# Redesigning a nanobody against glycine cleavage system H protein 1

The target was glycine cleavage system H protein 1 from Clostridia.

Target sequence: MKVLEDLYYSKDHVWVKVEGDKAYIGITDYAQDSLGDAEYIELPEVGTEFTAGDVLGVIESAKAASDVYIPVDGEVIEVNNAVAEDPSLVNSDPYGSWLVAVRLKDKAQVEKLMKAEEYKKFLET

Starting nanobody, numbered sequentially along the chain: QVQLVESGGGLVQAGGSLRLSCAASRRTDSFNTMAWFRQAPGKEREFVAKIYISSDYTTYGDSVKGRFTISRDKGKNTVYLQMDSLKPEDTAVYYCAAAERPGSHRRPEDYDYWGQGTQVTVSS

In silico complex, binder last:
Amino acid sequence: MKVLEDLYYSKDHVWVKVEGDKAYIGITDYAQDSLGDAEYIELPEVGTEFTAGDVLGVIESAKAASDVYIPVDGEVIEVNNAVAEDPSLVNSDPYGSWLVAVRLKDKAQVEKLMKAEEYKKFLET
Amino acid sequence: QVQLVESGGGLVQAGGSLRLSCAASRRTDSFNTMAWFRQAPGKEREFVAKIYISSDYTTYGDSVKGRFTISRDKGKNTVYLQMDSLKPEDTAVYYCAAAERPGSHRRPEDYDYWGQGTQVTVSS
């Protein structure tokens, strides 16, 4: 399973890429492989406010359905409509297929997430 | 208050068809998802089908896939369950449910509102 070095990872297999006070959020290569071929993605609207642990969206496949848990507090400022229109992108390019971008409320929350080394070890358990 | 009212249940021979309807009886807010569940005597409620209201995307429980179709009347908050190729094991009380918040919504506890149910009986 591919794990990128420049991202933060949650126990729910969500990656976070920080750019200033903005964060891009998507699912990991491990998550897309477990889910199977994505057929439908439900994403929030711009302006939706989340608390860490909330369901930000859903990815449906013929095999399973996966709730996507946001690991940080934030307000949605961008939604990736290209991925919603072609869900298979989360399978072919999970790390390029961000789902939402949020304005972070507390950057310290991101520092509590796993970095790549820790996430790789988490996947072995 | 949101009320859901099912109709269309009844007695049918195996191989037959029925169409269930579920309508909100009061002014409704937008729902995220509406669904059908069923409960046979002595069993737990089983997921049958759901529809995402924003997109009309549908998904089904394995036991009914290919035989049942969930749909809705666009512009109304009314959901239908077309049941074809009915089998005796489809005998159950069928419940309509609705959820306001996003989620995969495969479990009964994920739903905020429930109808009273309609009996479907499939004889051999």

All structures and binding changes here were predicted by computer, not measured.

## Round 1

Ser55Arg and Ser104Asp replaced two hydrogen-bonding serines: Ser55 in CDR2 sat against the target's Tyr40, and Ser104 in CDR3 held the target's Asp67. Swapping them in left a much weaker predicted binder, with no reliable pose. Aspartate beside the target's Asp67 may have been repelled, though either substitution could have been responsible.

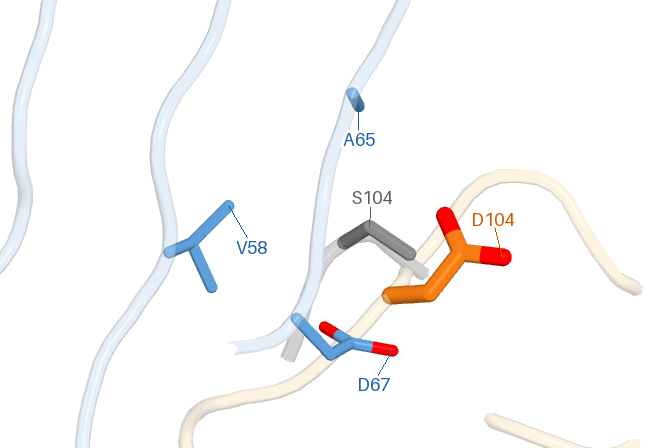
Ser104Asp overlaid on the earlier pose near target Val58, Ala65 and Asp67, with the old side chain gray, the new one orange and target residues blue. Each close-up shows one of several predicted models, with close polar atoms joined by dashes; the description keeps to bonds found in a majority of the models.

## Round 2

Pro102Arg and Arg106Lys both altered CDR3, where Pro102 grazed the target's Val55 and Arg106 formed a salt bridge with the target's Glu60. Predicted engagement intensified, and this became the working design.

Arg102 paired with the target's Glu42 and lay across its Pro44, Val55, Leu56 and Gly57. Lys106 settled against the target's Ala65, hydrogen-bonding to its backbone. The added coverage plausibly outweighed losing both the old salt bridge and binder Ser54's hydrogen bond to target Glu42.

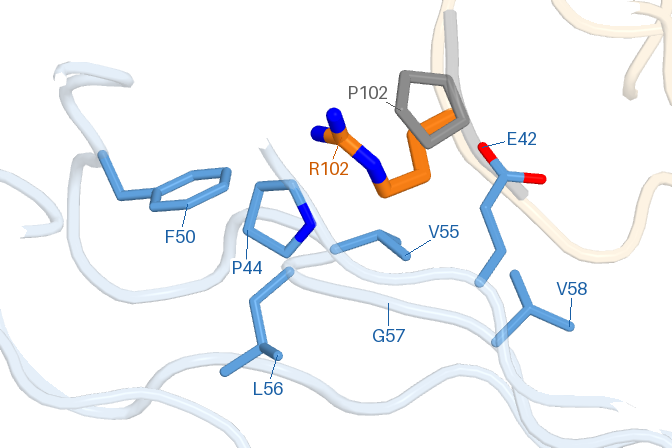
Pro102Arg near target Glu42, Pro44, Val55, Leu56 and Gly57.

## Round 3

Asn32Tyr replaced a CDR1 hydrogen-bond partner of the target's Glu42, while Arg102Leu removed the salt bridge to that same glutamate. What they produced was far weaker predicted binding and no dependable pose. Tyrosine's bulk or leucine's shorter, branched shape may have fitted poorly.

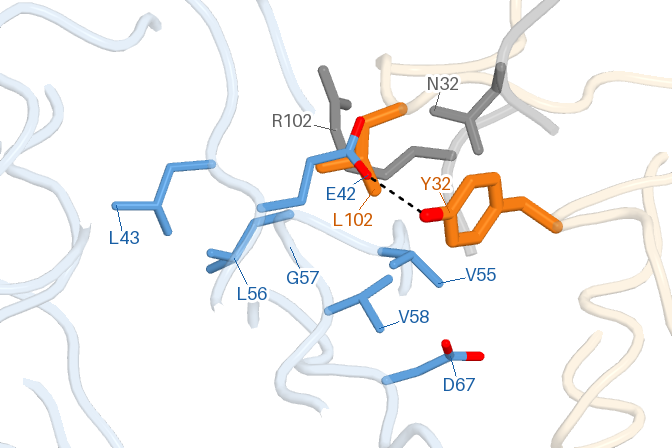
Arg102Leu and Asn32Tyr near target Glu42, Val55 and Gly57.

## Round 4

Thr59Val changed a CDR2 residue that only brushed the target's Glu60. Binding rose, per the model, and valine was carried forward. Val59 packed against that glutamate. Valine is shaped like threonine but has a methyl in place of the hydroxyl, which probably suited the nonpolar stem of the glutamate side chain.

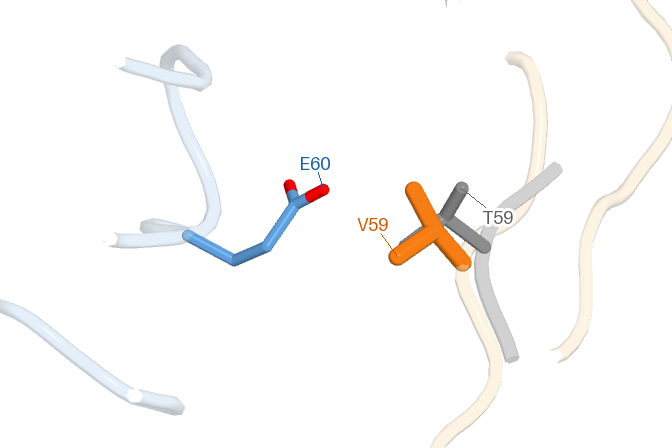
Thr59Val beside target Glu60.

## Round 5

Tyr52Arg replaced a CDR2 ring that rested on the target's Tyr40 and Glu60 and hydrogen-bonded to the latter. Against the working design, it was predicted to be much weaker. No convincing pose emerged, suggesting that a positive charge, even near acidic residues, could not replace the ring's fit.

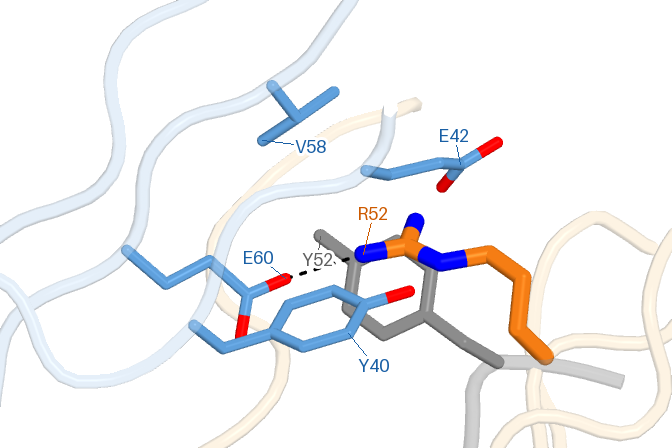
Tyr52Arg among target Tyr40, Glu42 and Glu60.

## Round 6

Tyr52Phe, Tyr57Leu, Arg102Tyr and Ser104Glu came together. Tyr57 in CDR2 had hydrogen-bonded to the target's Glu39 and packed on its Tyr40 and Glu60; the others held target Glu60, Glu42 and Asp67, respectively. The variant bound far more weakly in the prediction and could not be placed reliably. Losing polar partners for so many acidic groups was a likely cause.

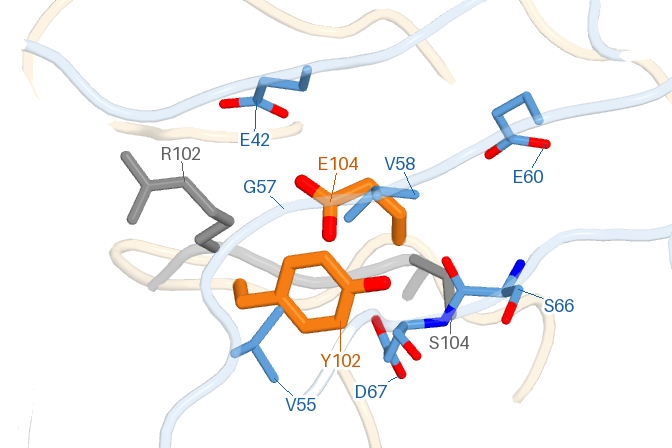
Arg102Tyr and Ser104Glu overlaid on the earlier pose near target Glu42, Val55 and Asp67.

## Round 7

Tyr52Arg, Arg102Leu, Ser104Ala and Lys106Arg changed the residues meeting the target's Glu60, Glu42, Asp67 and Ala65, respectively. Predicted engagement waned sharply.

Yet Arg52 and Arg106 both formed salt bridges with target Glu60. Leu102 packed on target Glu42, Gly57 and Val58, and Ala104 kept the backbone hydrogen bond to target Asp67 while losing the side-chain one. The new charge pairs apparently did not repay what was given up.

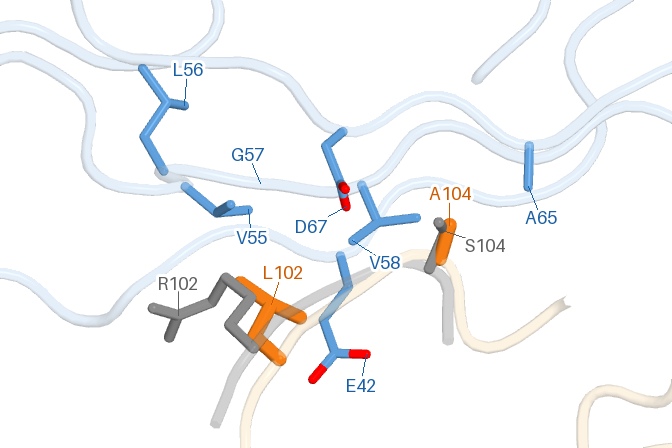
Arg102Leu and Ser104Ala near target Glu42, Gly57, Val58, Ala65 and Asp67.

## Round 8

Tyr52Phe, Ser55Glu, Tyr57Gln and Ser104Phe removed hydroxyls that bonded to the target's Glu60, Tyr40, Glu39 and Asp67, respectively. What resulted was much weaker modelled binding, with placement uncertain. The lost hydrogen bonds, extra negative charge or bulk at binder position 104 could each have contributed.

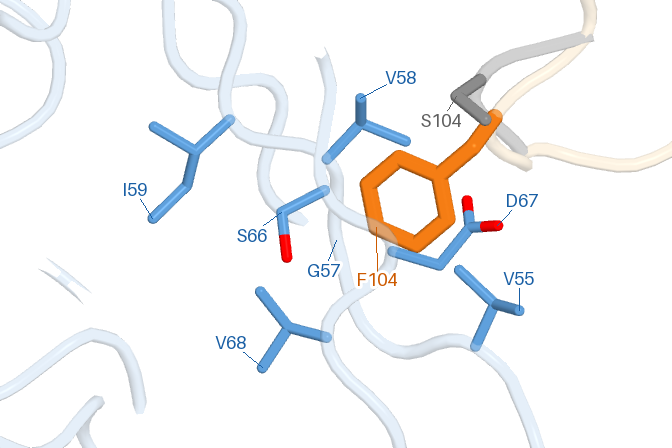
Ser104Phe overlaid on the earlier pose near target Val58, Ser66 and Asp67.

## Round 9

Arg102Leu and Lys106Pro replaced the CDR3 residues touching the target's Glu42 and Ala65, respectively. Binding dropped steeply, per the model, and no trustworthy pose was found. Proline restricts the backbone and may have reshaped the loop, although leucine's part could not be separated out.

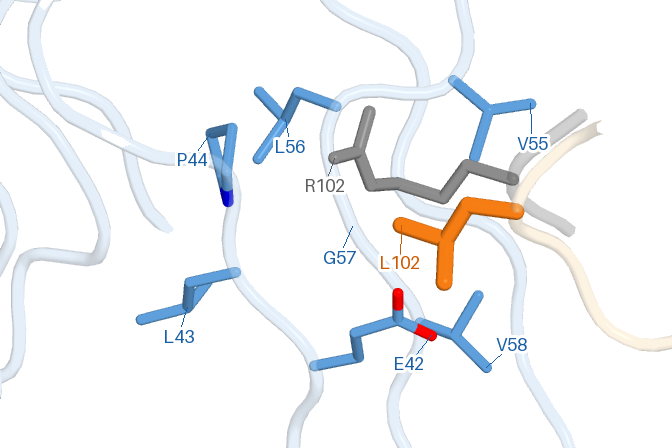
Arg102Leu overlaid on the earlier pose near target Glu42, Pro44 and Val55.

## Round 10

Gly103Phe added a ring where CDR3 skimmed the target's Val55, Val58 and Asp67. Compared with the working design, predicted binding was far weaker, with no settled pose. Glycine's light contact did not necessarily mean spare room: the loop probably needed its small size or backbone freedom.

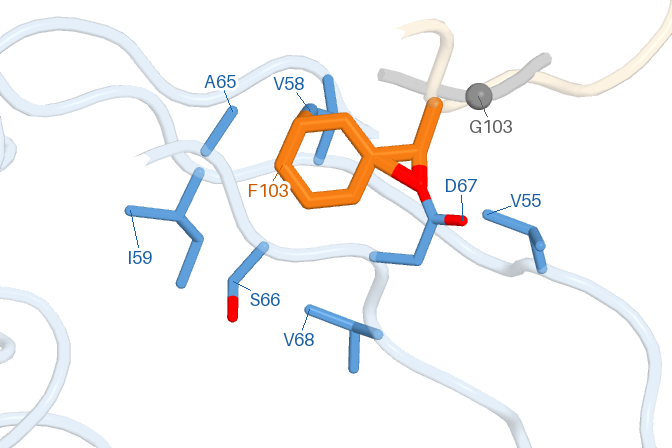
Gly103Phe near target Val55, Val58 and Asp67.

## Round 11

Tyr52Thr shortened the residue spanning the target's Tyr40 and Glu60. Swapping it in left a much weaker predicted binder that lacked a credible pose. Threonine retained a hydroxyl but presumably had neither the reach nor the flat packing surface of tyrosine.

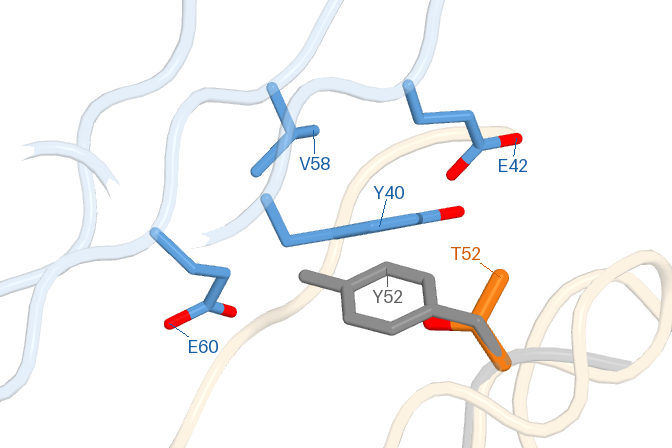
Tyr52Thr overlaid on the earlier pose near target Tyr40, Glu42 and Glu60.

## Round 12

Val59Leu, Arg102Lys, Gly103Gln and Ser104Arg altered residues lying by the target's Glu60, Glu42, Val58 and Asp67, respectively. Modelled engagement fell away markedly, leaving the pose in doubt. Enlarging both small CDR3 residues may have crowded the interface, despite arginine's potential attraction to aspartate.

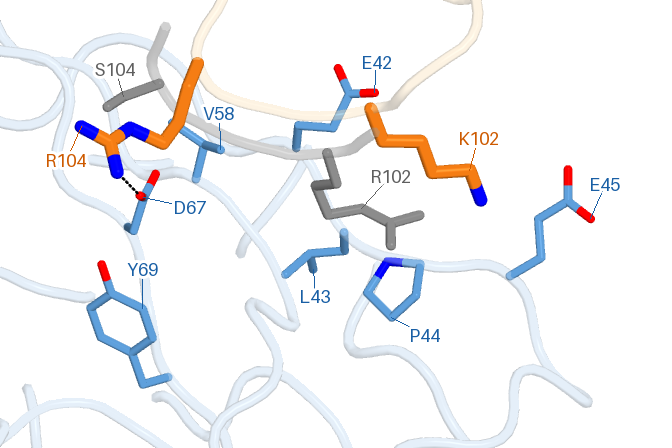
Arg102Lys and Ser104Arg near target Glu42, Val58 and Asp67.

## Round 13

Val59Thr and Lys106Arg restored starting residues by the target's Glu60 and Ala65, while Arg102Leu and Ser104Ala removed polar groups holding its Glu42 and Asp67. The outcome was far weaker predicted binding, without a firm pose. Undoing the valine's gain may have compounded the CDR3 losses.

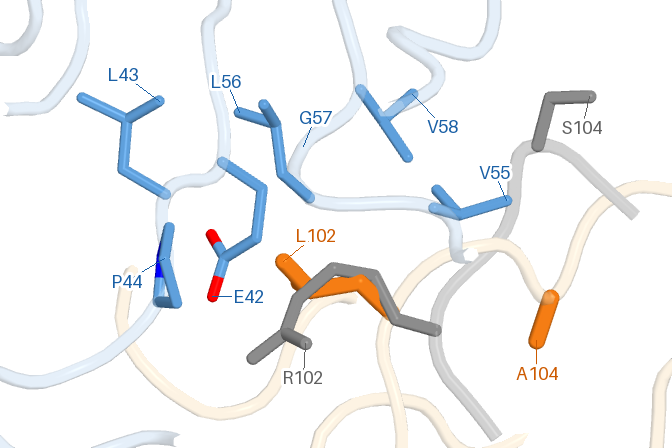
Arg102Leu and Ser104Ala near target Glu42, Val55 and Val58.

## Round 14

Tyr52Phe deleted the hydroxyl bonded to the target's Glu60, and Arg102Asn shortened the side chain covering its Glu42, Pro44 and Val55. Binding dropped heavily, per the model, and no clear pose remained. The missing hydrogen bond, the reduced coverage or both could have accounted for it.

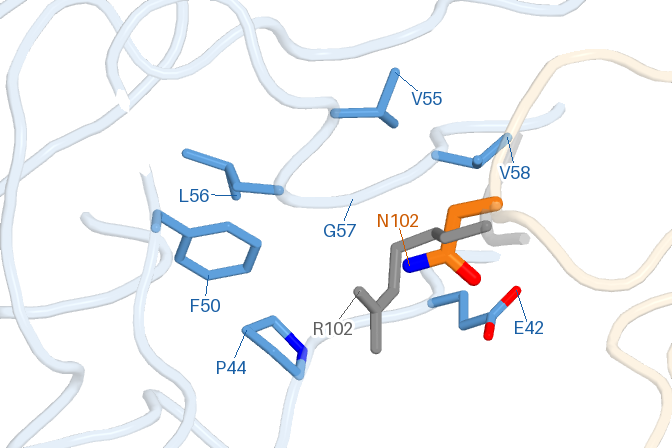
Arg102Asn overlaid on the earlier pose near target Glu42, Pro44 and Val55.

## Round 15

Tyr52Glu replaced the ring against the target's Tyr40 and Glu60, while Ser54Phe enlarged a CDR2 residue just touching its Tyr40 and Glu42. Relative to the working design, predicted binding was much weaker and the pose unresolved. Placing glutamate near two target glutamates probably added repulsion to the loss of tyrosine.

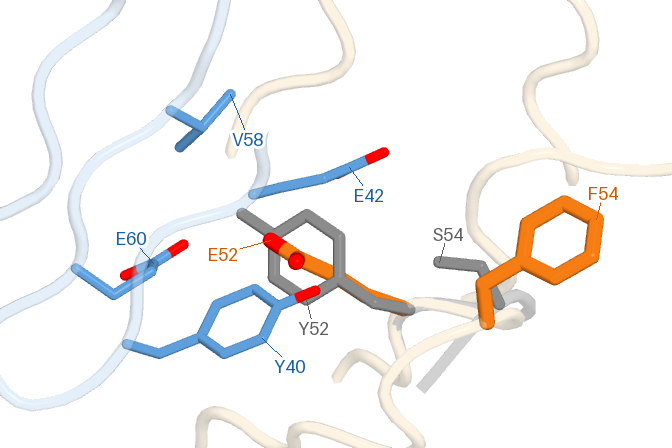
Tyr52Glu and Ser54Phe overlaid on the earlier pose near target Tyr40, Glu42 and Glu60.

## Round 16

Asn32Tyr and Arg102Leu changed partners of the target's Glu42, Tyr52Arg changed a partner of its Glu60, and His105Gly changed a CDR3 residue with no lasting contact. Together they left a far weaker predicted binder with no assured pose. Tyr52Arg had been costly alone and may have been enough here.

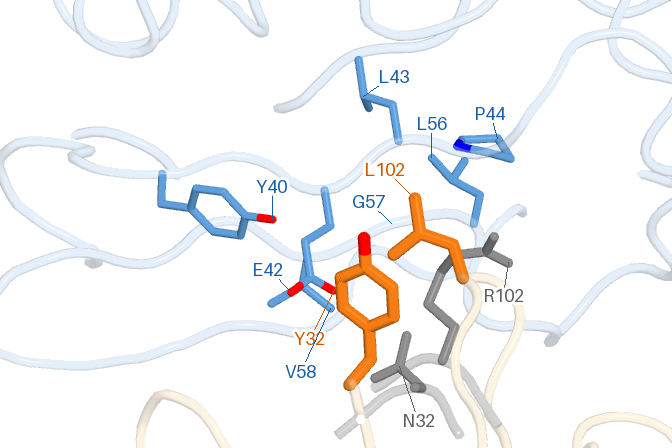
Arg102Leu and Asn32Tyr near target Tyr40, Glu42 and Pro44.

## Round 17

Asn32Lys and Arg102Met replaced the hydrogen-bond and salt-bridge partners of the target's Glu42. They came with Ser54Asn, at a residue grazing target Tyr40 and Glu42, and Arg107Leu, at a CDR3 residue without steady contact. Predicted engagement intensified, and all four were kept.

Met102 lay across the target's Glu42, Leu43, Pro44, Val55, Leu56 and Gly57, and binder Tyr52 gained packing on target Glu42. Asn54 only brushed that glutamate, while Lys32 and Leu107 made no persistent contact. Methionine's flexible, unbranched chain may have suited this largely nonpolar patch, but no substitution was isolated.

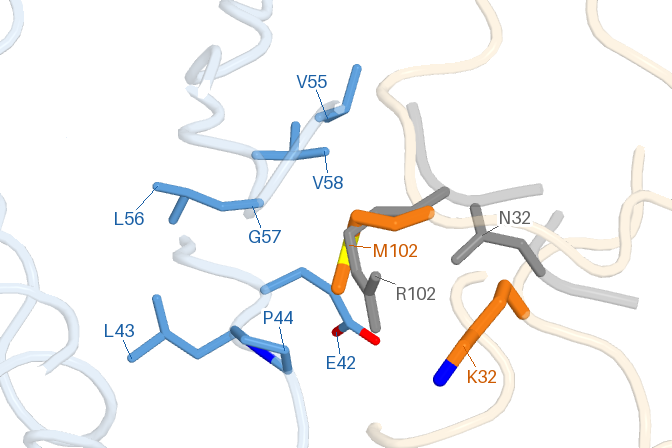
Arg102Met and Asn32Lys near target Glu42, Leu43, Pro44, Val55, Leu56 and Gly57.

## The best design

Round 17 gave the best design, carrying Asn32Lys, Ser54Asn, Thr59Val, Pro102Met, Arg106Lys and Arg107Leu. It was predicted to bind far better than the starting nanobody, with moderate confidence in its interface.

Final sequence: QVQLVESGGGLVQAGGSLRLSCAASRRTDSFKTMAWFRQAPGKEREFVAKIYINSDYTVYGDSVKGRFTISRDKGKNTVYLQMDSLKPEDTAVYYCAAAERMGSHKLPEDYDYWGQGTQVTVSS

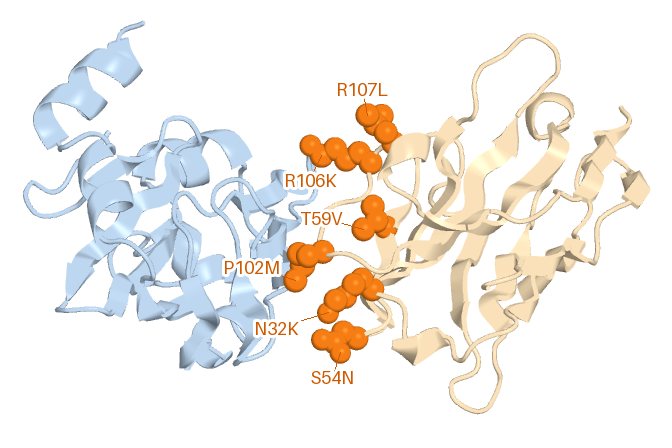
The final complex, with the target pale blue, the binder pale orange and side chains differing from the start as orange spheres.

## What this target wants

The predictions favored a binder that combined packing with well-placed hydrogen bonds along the target's acidic strands. In CDR2, Lys50 paired with target Glu60, while Tyr52, Ser55 and Tyr57 gripped the surface formed by target Glu39, Tyr40 and Glu60. Tyr52 had the clearest support, since both lone replacements were very costly. Nonpolar valine was preferred to threonine at binder position 59.

In CDR3, the favored designs had a long, flexible side chain at 102, methionine or arginine, covering the target's Pro44 and Val55 region. They kept Gly103 small, used Ser104 to hydrogen-bond to target Asp67, and rested Lys106 against target Ala65.

The predictions argued against replacing binder Tyr52 or adding bulk at 103. Leucine at 102, larger residues at 104 and new acidic side chains also looked unfavorable, though these were tested only in combinations. Extra salt bridges did not guarantee better predicted binding, even on this acidic surface.